# A nanobody against a Bacteroides fragilis acyltransferase

The nanobody covers a patch of loops and strands on an acyltransferase from Bacteroides fragilis. A proline and an isoleucine give this patch some nonpolar surface, while exposed backbone, asparagines and charged side chains offer polar partners.

Target sequence: MFSHLITIGNNVTITHSTLIAHDASTKRPLGYSKVGKITIGDDVFIGHGSIILGNTSIGNKVIIGAGSVVCKNIPENSVACGNPIRIICTYDEYIKKNKTLLQNSPVSNILFSQKSSKDKEEQAGLLLNKWGYDL

Starting nanobody: EVQLVESGGGLVQTGDSLRLSCAASGSVSVFYYMAWFRQAPGKQRELVARVDYNDDIDYADFAKVRFTISRDTAKQTVYLQMSSLRPEDTAVYYCAVRYNSRDYWGQGTQVTVSS

Folding the sequences together gives this model.
């Protein structure tokens, strides 16, 4: 655990993901492990099951899709996913698209902890081959 | 926060080749894309070629056969190899990079192709 090499900004969500600042792949042949800093900016979401490699920076306003391998720097204002990581679109474009979809998609304004069985059945019935939105 | 320096322009004859280079420096280490544009006298600036973060390449129709864009990410340098040059390729060639929804431009390098 090389947490002294990891810097994380504000409003960062990391969902069951691994940050790897230490890499022992060179230990046996060279006698030394690789180490590299990981820097994560502000307003970053890292999707479930992702791996962040050392010597990598993630800028501000970045969304990393689930199951991604971040093996190179990610510029700010990006949505990226994959192995190796690829940029899909800008963060601003992604949010703009979802704002539009929110207006035209099923929306539940009842917190999960407060949903009745009827509320849950109604929500499920509206989600036929589509995304919806939940408070 | 980004400086771009183009080089490799000059005066050549029809049929010759030239290689343009553009080195990026400054506080930004990664770009959405790096590109070449050109502007002939009395004409609008036009895209020649672009290579993006994902290594996808886009060429203008006039450039597809005769020009090749490439990048050395370790040097933060983009190249334009121009072959079979024609007088209509005479223009100022500009390097451009995109970061955080902003384009940054070099000062340009003159390419003049004589008949």
């Amino acid at each position: 655990m090389f947490s002294h090499l990891i810097t994380i900004g504000n409003n960062v969500t990391i969902t069951h993901s691994t940050l790897i600042a230490h890499d022992a792949s060179t230990k046996r042949p060279l006698g030394y492990s690789k180490v590299g800093k990981i820097t994560i900016g502000d307003d970053v979401f890292i999707g479930h099951g992702s791996i962040i490699l050392g010597n990598t920076s993630i800028g501000n306003k970045v969304i990393i899709g689930a199951g991604s391998v971040v093996c190179k720097n990610i510029p700010e204002n990006s949505v990226a996913c994959g192995n190796p990581i690829r940029i899909i679109c800008t963060y601003d474009e992604y949010i703009k698209k979802n704002k539009t979809l929110l207006q035209n998609s099923p929306v539940s304004n009842i917190l999960f902890s407060q949903k009745s069985s009827k509320d849950k059945e109604e929500q499920a019935g509206l989600l036929l081959n589509k995304w919806g939105y939940d408070l | 926060e980004v400086q771009l320096v183009e080089s490799g322009g000059g005066l050549v004859q029809t049929g010759d080749s030239l290689r343009l280079s553009c080195a990026a420096s400054g506080s930004v280490s990664v770009f959405y894309y790096m590109a070449w544009f050109r502007q002939a006298p009395g004409k609008q600036r036009e895209l020649v070629a672009r290579v993006d973060y994902n290594d996808d390449i886009d060429y203008a129709d006039f450039a597809k056969v005769r020009f090749t864009i490439s990048r050395d990410t370790a040097k933060q340098t983009v190249y334009l190899q121009m072959s079979s040059l024609r007088p209509e390729d005479t223009a100022v060639y500009y390097c451009a990079v995109r970061y955080n929804s902003r384009d940054y431009w070099g000062q340009g390098t003159q390419v003049t192709v004589s008949s």

All structures and effects on binding described here come from computational prediction, not laboratory measurement. Numbering is sequential along each chain and follows no antibody scheme.

At the start, the binder's CDR1 (Ser29, Val30, Tyr32) lies along the target from Asn73 to Ser78. CDR2 (Tyr53, Asn54, Asp56) reaches from that stretch to the strand carrying Arg86 and Ile87, and CDR3 (Asn100, Ser101) meets Glu76 and Asn77. Each variant makes replacements in the best design so far and is compared with it.

1. With Tyr53Phe, predicted binding is far worse. The CDR2 tyrosine rests against target Lys72, Pro75 and Ile87 and hydrogen-bonds to the backbone of Asn73. Phenylalanine lacks only the hydroxyl, yet the binder can no longer be placed reliably, which suggests that this bond matters.

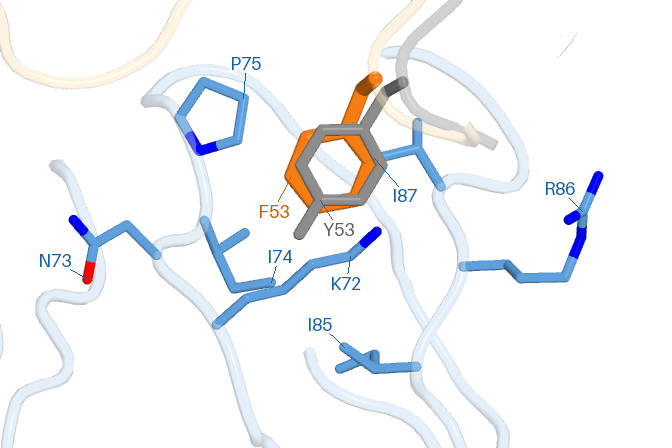
Tyr53Phe, with the old side chain in gray, the new one in orange, and target residues including Lys72, Asn73, Pro75 and Ile87 in blue. In every panel, a dashed line is a polar contact in that particular model; the text follows the consensus of the predictions, so the two can differ.

2. Asn54Gln appears to compromise modelled binding severely. Asn54, in CDR2, lies against target Arg86 and bonds to the backbone of Ile87. The variant has no dependable pose, perhaps because an extra methylene carries the amide past its backbone partner.

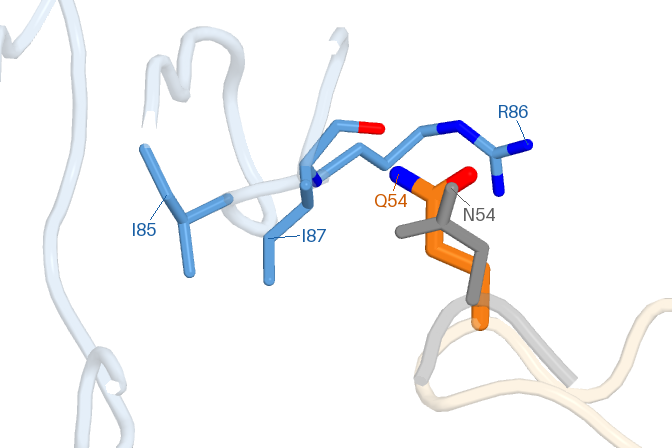
Asn54Gln, laid onto the earlier pose beside target Ile85, Arg86 and Ile87.

3. Tyr32Asn/Tyr99Trp is predicted to reduce affinity. Tyr32 covers target Pro75, Ile87 and Thr90 and bonds to Ser78 and the backbone of Glu76 and Asn77, whereas Tyr99 in CDR3 only grazes Glu76. No convincing complex emerges. Losing the ring at 32 is a plausible cause, but the two replacements cannot be separated.

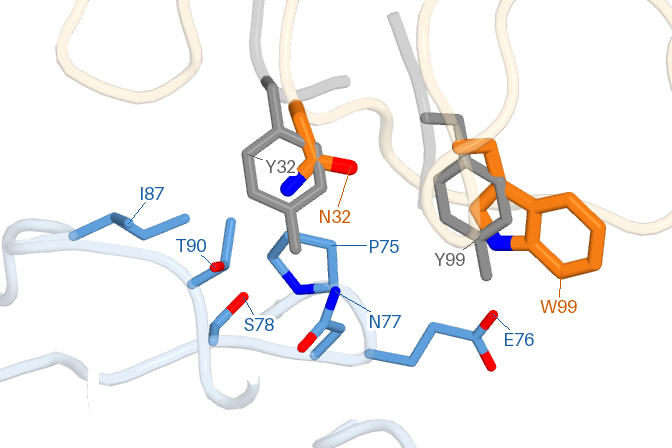
Tyr32Asn/Tyr99Trp with target Pro75 to Ser78, Ile87 and Thr90.

4. For Tyr99Asn, there is essentially no computed change in binding. The light touch on target Glu76 goes. Elsewhere, binder Asn100 gains a hydrogen bond to Asn77, while Ser29 and Tyr32 lose theirs to Asn73 and Ser78. The starting design stays in place.

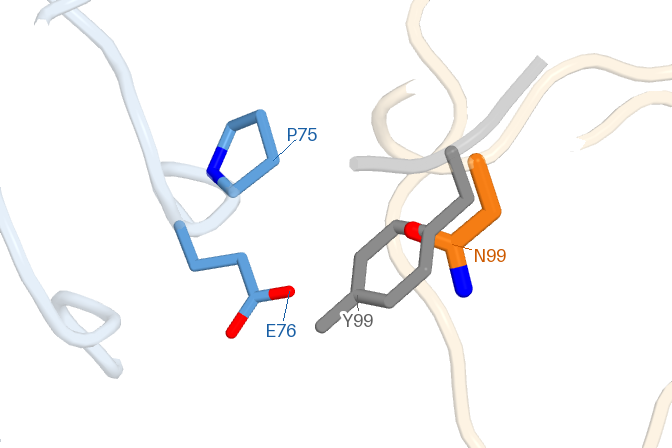
Tyr99Asn beside target Pro75 and Glu76.

5. Owing to Val30Phe, the modelled complex weakens greatly. Valine sits against target Asn73 and Pro75, and with phenylalanine the binder's position becomes uncertain. This part of CDR1 probably has too little room for a ring.

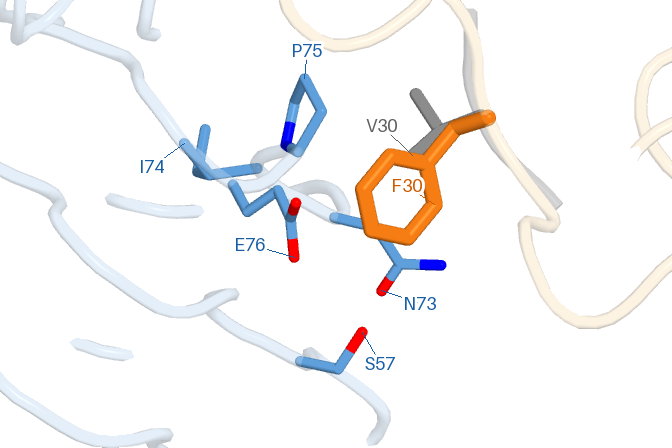
Val30Phe with target Ser57 and Asn73 to Glu76.

6. With Tyr53His, binding is expected to be far worse, and no reliable pose is found. Histidine is aromatic and can hydrogen-bond, but it is presumably too short to reach the target's Asn73 backbone while covering Pro75 and Ile87.

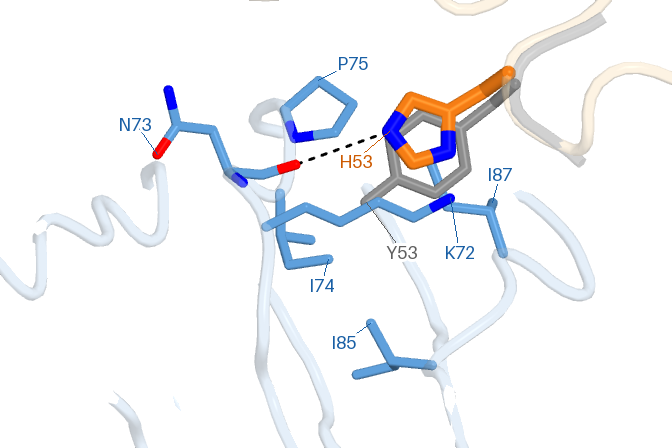
Tyr53His among target Lys72 to Pro75, Ile85 and Ile87.

7. Tyr53Ser/Ser101Thr appears to damage predicted binding badly. Serine removes the ring at 53, while threonine adds a methyl to the CDR3 residue that bonded to target Asn77. The new contacts cannot be read with confidence. The earlier results cast suspicion on position 53, though Ser101Thr may contribute.

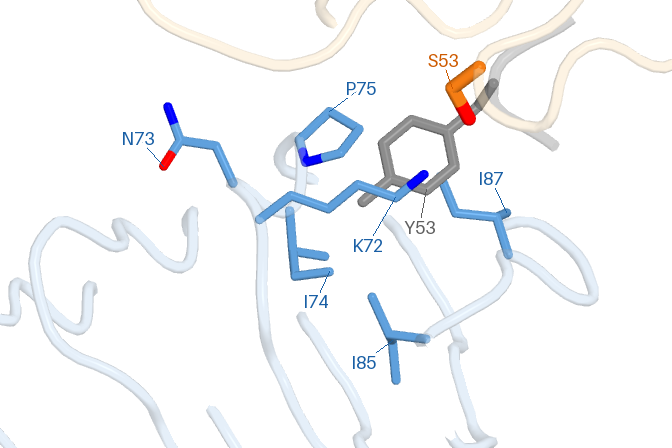
Tyr53Ser, laid onto the earlier pose near target Lys72, Asn73, Pro75 and Ile87.

8. Tyr99Asp comes out about neutral for computed affinity and is not kept. Aspartate makes no lasting contact where tyrosine brushed target Glu76, and binder Ser29 and Tyr32 again lose their bonds to Asn73 and Ser78. That an acid is tolerated near a glutamate suggests that position 99 is peripheral in this design.

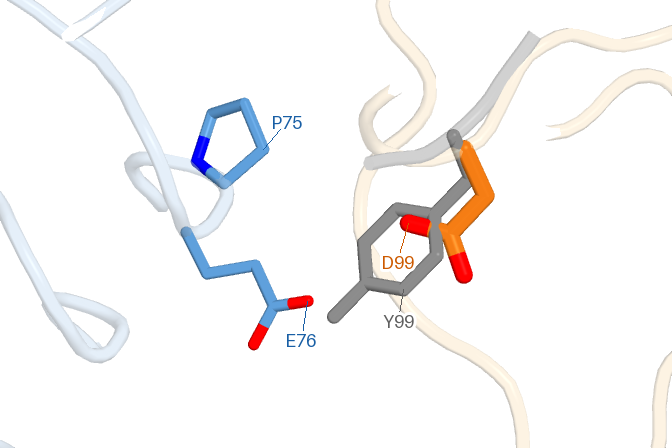
Tyr99Asp beside target Pro75 and Glu76.

9. For Asp56Gln, predicted binding is about the same. CDR2 gives up its salt bridge to target Arg86, and binder Asn100 gains a bond to Asn77. The bridge may be worth little, as is common on protein surfaces, or the new bond may offset it. Asp56 stays.

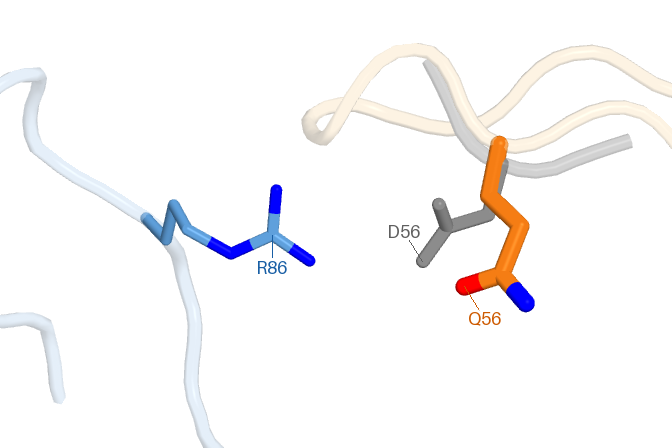
Asp56Gln with target Arg86.

10. Owing to Val30Ala, the modelled complex strengthens. Alanine still touches target Asn73 and Pro75, while neighbouring Ser29 now rests on Asn73 and bonds to it through its backbone instead of its side chain. Taken with the phenylalanine result, this suggests that a small residue lets CDR1 settle more comfortably. Ala30 is carried forward.

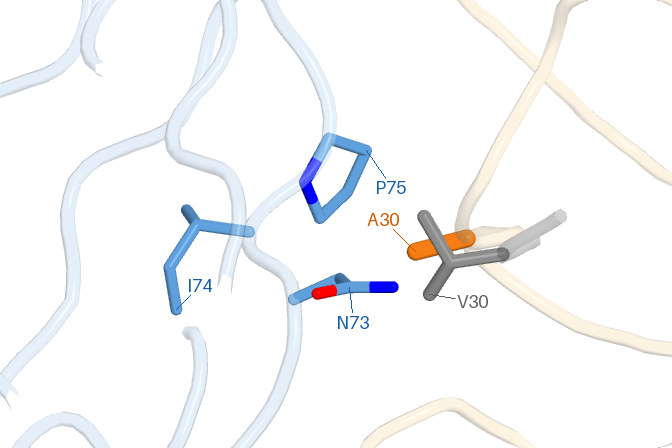
Val30Ala against target Asn73, Ile74 and Pro75.

11. With Tyr99His, predicted binding is better. In the Ala30 design, Tyr99 lies against target Pro75 and Glu76 and bonds to the latter, whereas histidine only skims them. Binder Tyr32 gains contact with Ile87 and trades a bond to the Glu76 backbone for one to the Cys89 backbone, and Ser29 stops packing against Asn73. These contacts do not readily explain the gain. The best design so far becomes Val30Ala/Tyr99His.

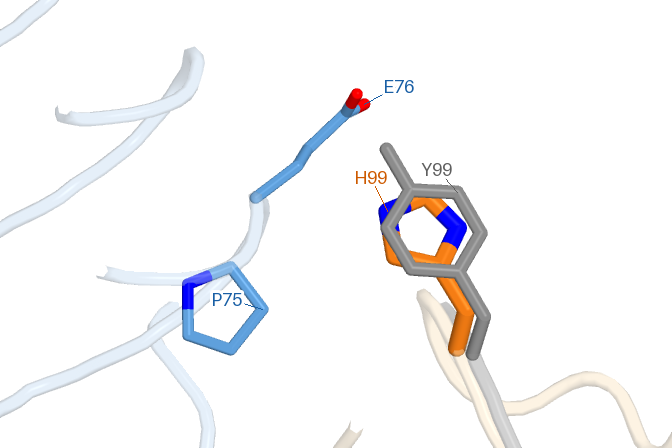
Tyr99His beside target Pro75 and Glu76.

12. Tyr53Gly appears to compromise computed binding severely. By now Tyr53 contacts target Lys72, Asn73, Pro75 and Ile87, keeps its bond to the Asn73 backbone, and bonds to Lys72 through its own backbone. Glycine could supply only the last of these, and the binder finds no clear placement.

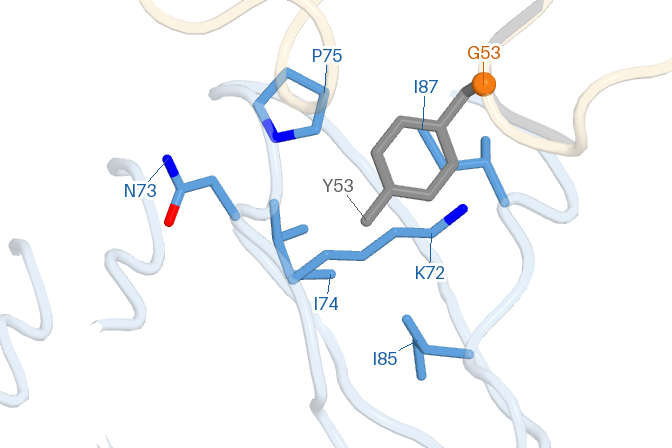
Tyr53Gly, laid onto the earlier pose near target Lys72, Asn73, Pro75 and Ile87.

13. Tyr53Phe, now on the Val30Ala/Tyr99His background, is predicted to reduce affinity sharply. Phenylalanine keeps the backbone bond to target Lys72 and packs against Lys72, Ile74, Pro75 and Ile85 to Ile87. It loses both the bond and the packing with Asn73, and binder Tyr32 loses its bond to Cys89. Broad nonpolar contact apparently cannot make up for the hydroxyl.

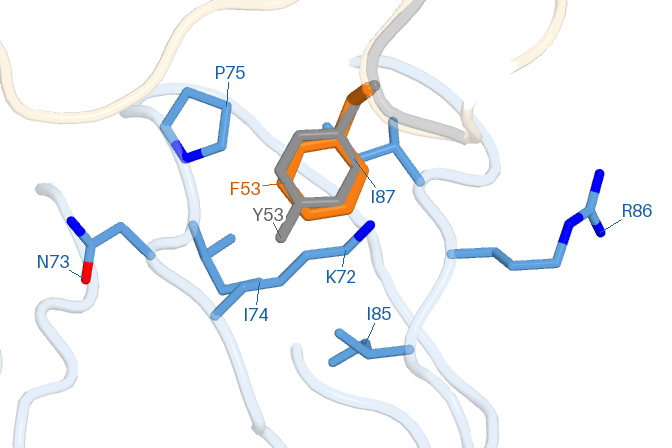
Tyr53Phe with target Lys72 to Pro75 and Ile85 to Ile87.

14. For Asn100Phe, the computed change in binding is a large decrease. This CDR3 asparagine hydrogen-bonds to target Glu76 and Asn77. Phenylalanine lies against both but can bond to neither, probably leaving polar groups covered and unsatisfied. Binder Tyr32 also switches its bond from the Cys89 backbone back to that of Glu76.

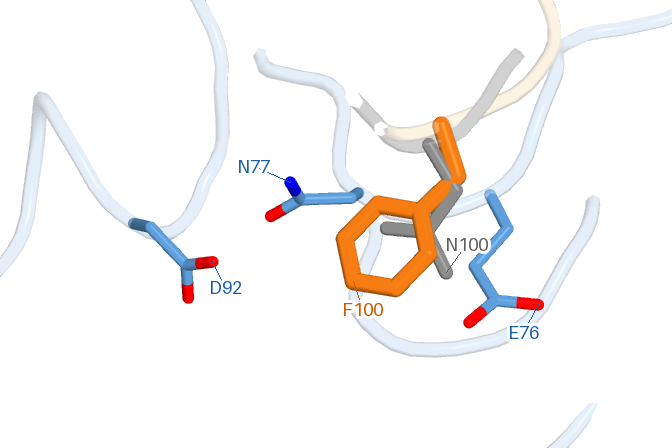
Asn100Phe with target Glu76, Asn77 and Asp92.

15. Owing to Tyr53Lys, the predicted complex weakens greatly and has no trustworthy arrangement. Lysine is long and can donate hydrogen bonds, but it offers no flat face to target Pro75 and Ile87, and its charge may be unwelcome beside Lys72.

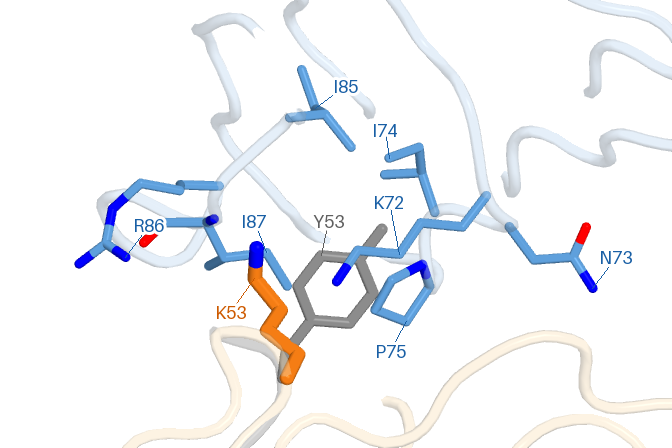
Tyr53Lys, laid onto the earlier pose near target Lys72, Pro75, Arg86 and Ile87.

16. With Asn100Gly, modelled binding is far worse and the pose is uncertain. Glycine removes the amide that bonded to target Glu76 and Asn77. Since both removing and enlarging the side chain do harm, the loss of those bonds is the likeliest common cause.

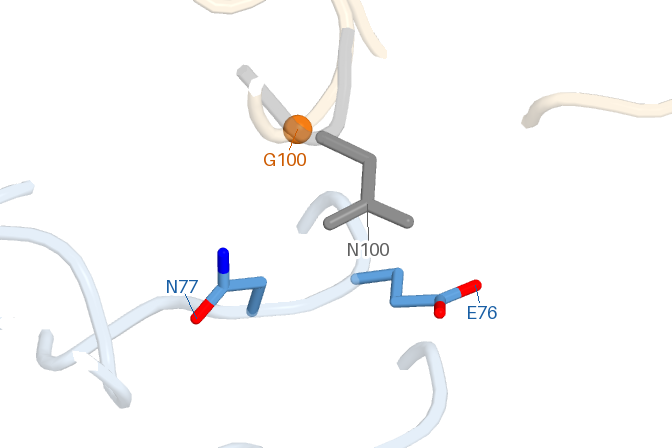
Asn100Gly, laid onto the earlier pose beside target Glu76 and Asn77.

17. Ser29Asn/Tyr32His appears to boost predicted binding. Asn29 keeps the serine's bond to target Ser57 and its backbone bond to Asn73, and adds packing against Asn73. His32 still covers Pro75 and Ile87 and bonds to the Asn77 backbone, giving up Thr90 and Cys89 while gaining a bond to Ser78. Either CDR1 replacement, or both, could be responsible, and both are kept.

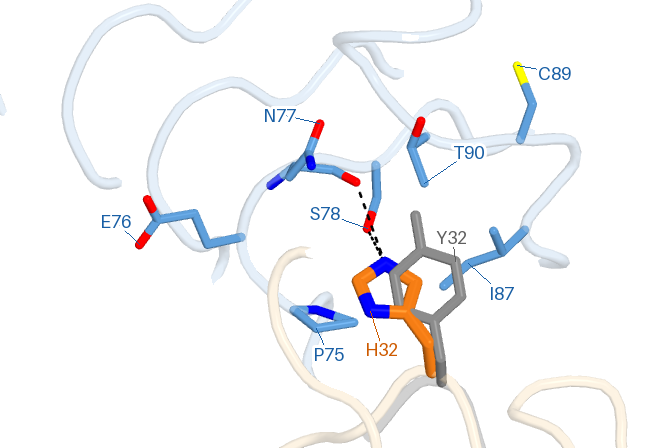
Tyr32His with target Pro75 to Ser78, Ile87, Cys89 and Thr90.

The best design overall is Ser29Asn/Val30Ala/Tyr32His/Tyr99His. It is predicted to bind far better than the starting nanobody, and its interface is modelled with confidence.

Final nanobody: EVQLVESGGGLVQTGDSLRLSCAASGSVNAFHYMAWFRQAPGKQRELVARVDYNDDIDYADFAKVRFTISRDTAKQTVYLQMSSLRPEDTAVYYCAVRHNSRDYWGQGTQVTVSS

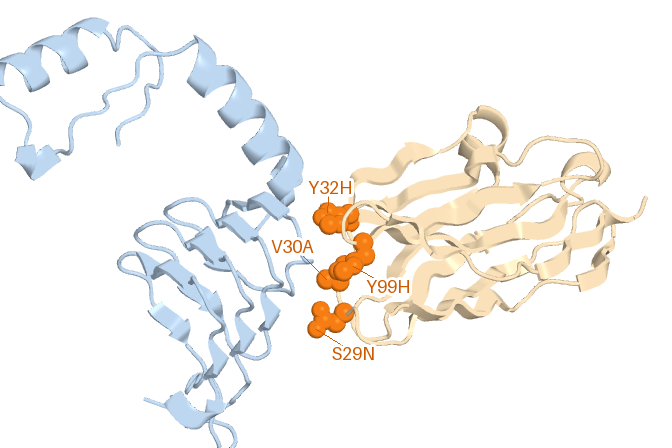
The whole final complex, with the target in pale blue, the binder in pale orange, and side chains that differ from the start as orange spheres.

Against this target, the predictions favor a binder that covers Pro75 and Ile87 while hydrogen-bonding to the backbone and polar side chains around them. The clearest preference is for tyrosine at binder position 53, whose ring and hydroxyl do both jobs. Asparagine is favored at 54, facing the target's Ile87 backbone, and at 100, facing Glu76 and Asn77. In CDR1, the predictions favor a small residue at 30, along with asparagine at 29 and a polar ring, histidine, at 32, although those two were tested only as a pair.

Binder positions 56 and 99 look more forgiving: the salt bridge to target Arg86 appears dispensable, and 99 accepts several polar residues, with histidine favored in the Ala30 design. The changes to avoid, on these predictions, are replacing Tyr53 even with phenylalanine, lengthening Asn54, adding bulk at 30, and removing the amide at 100.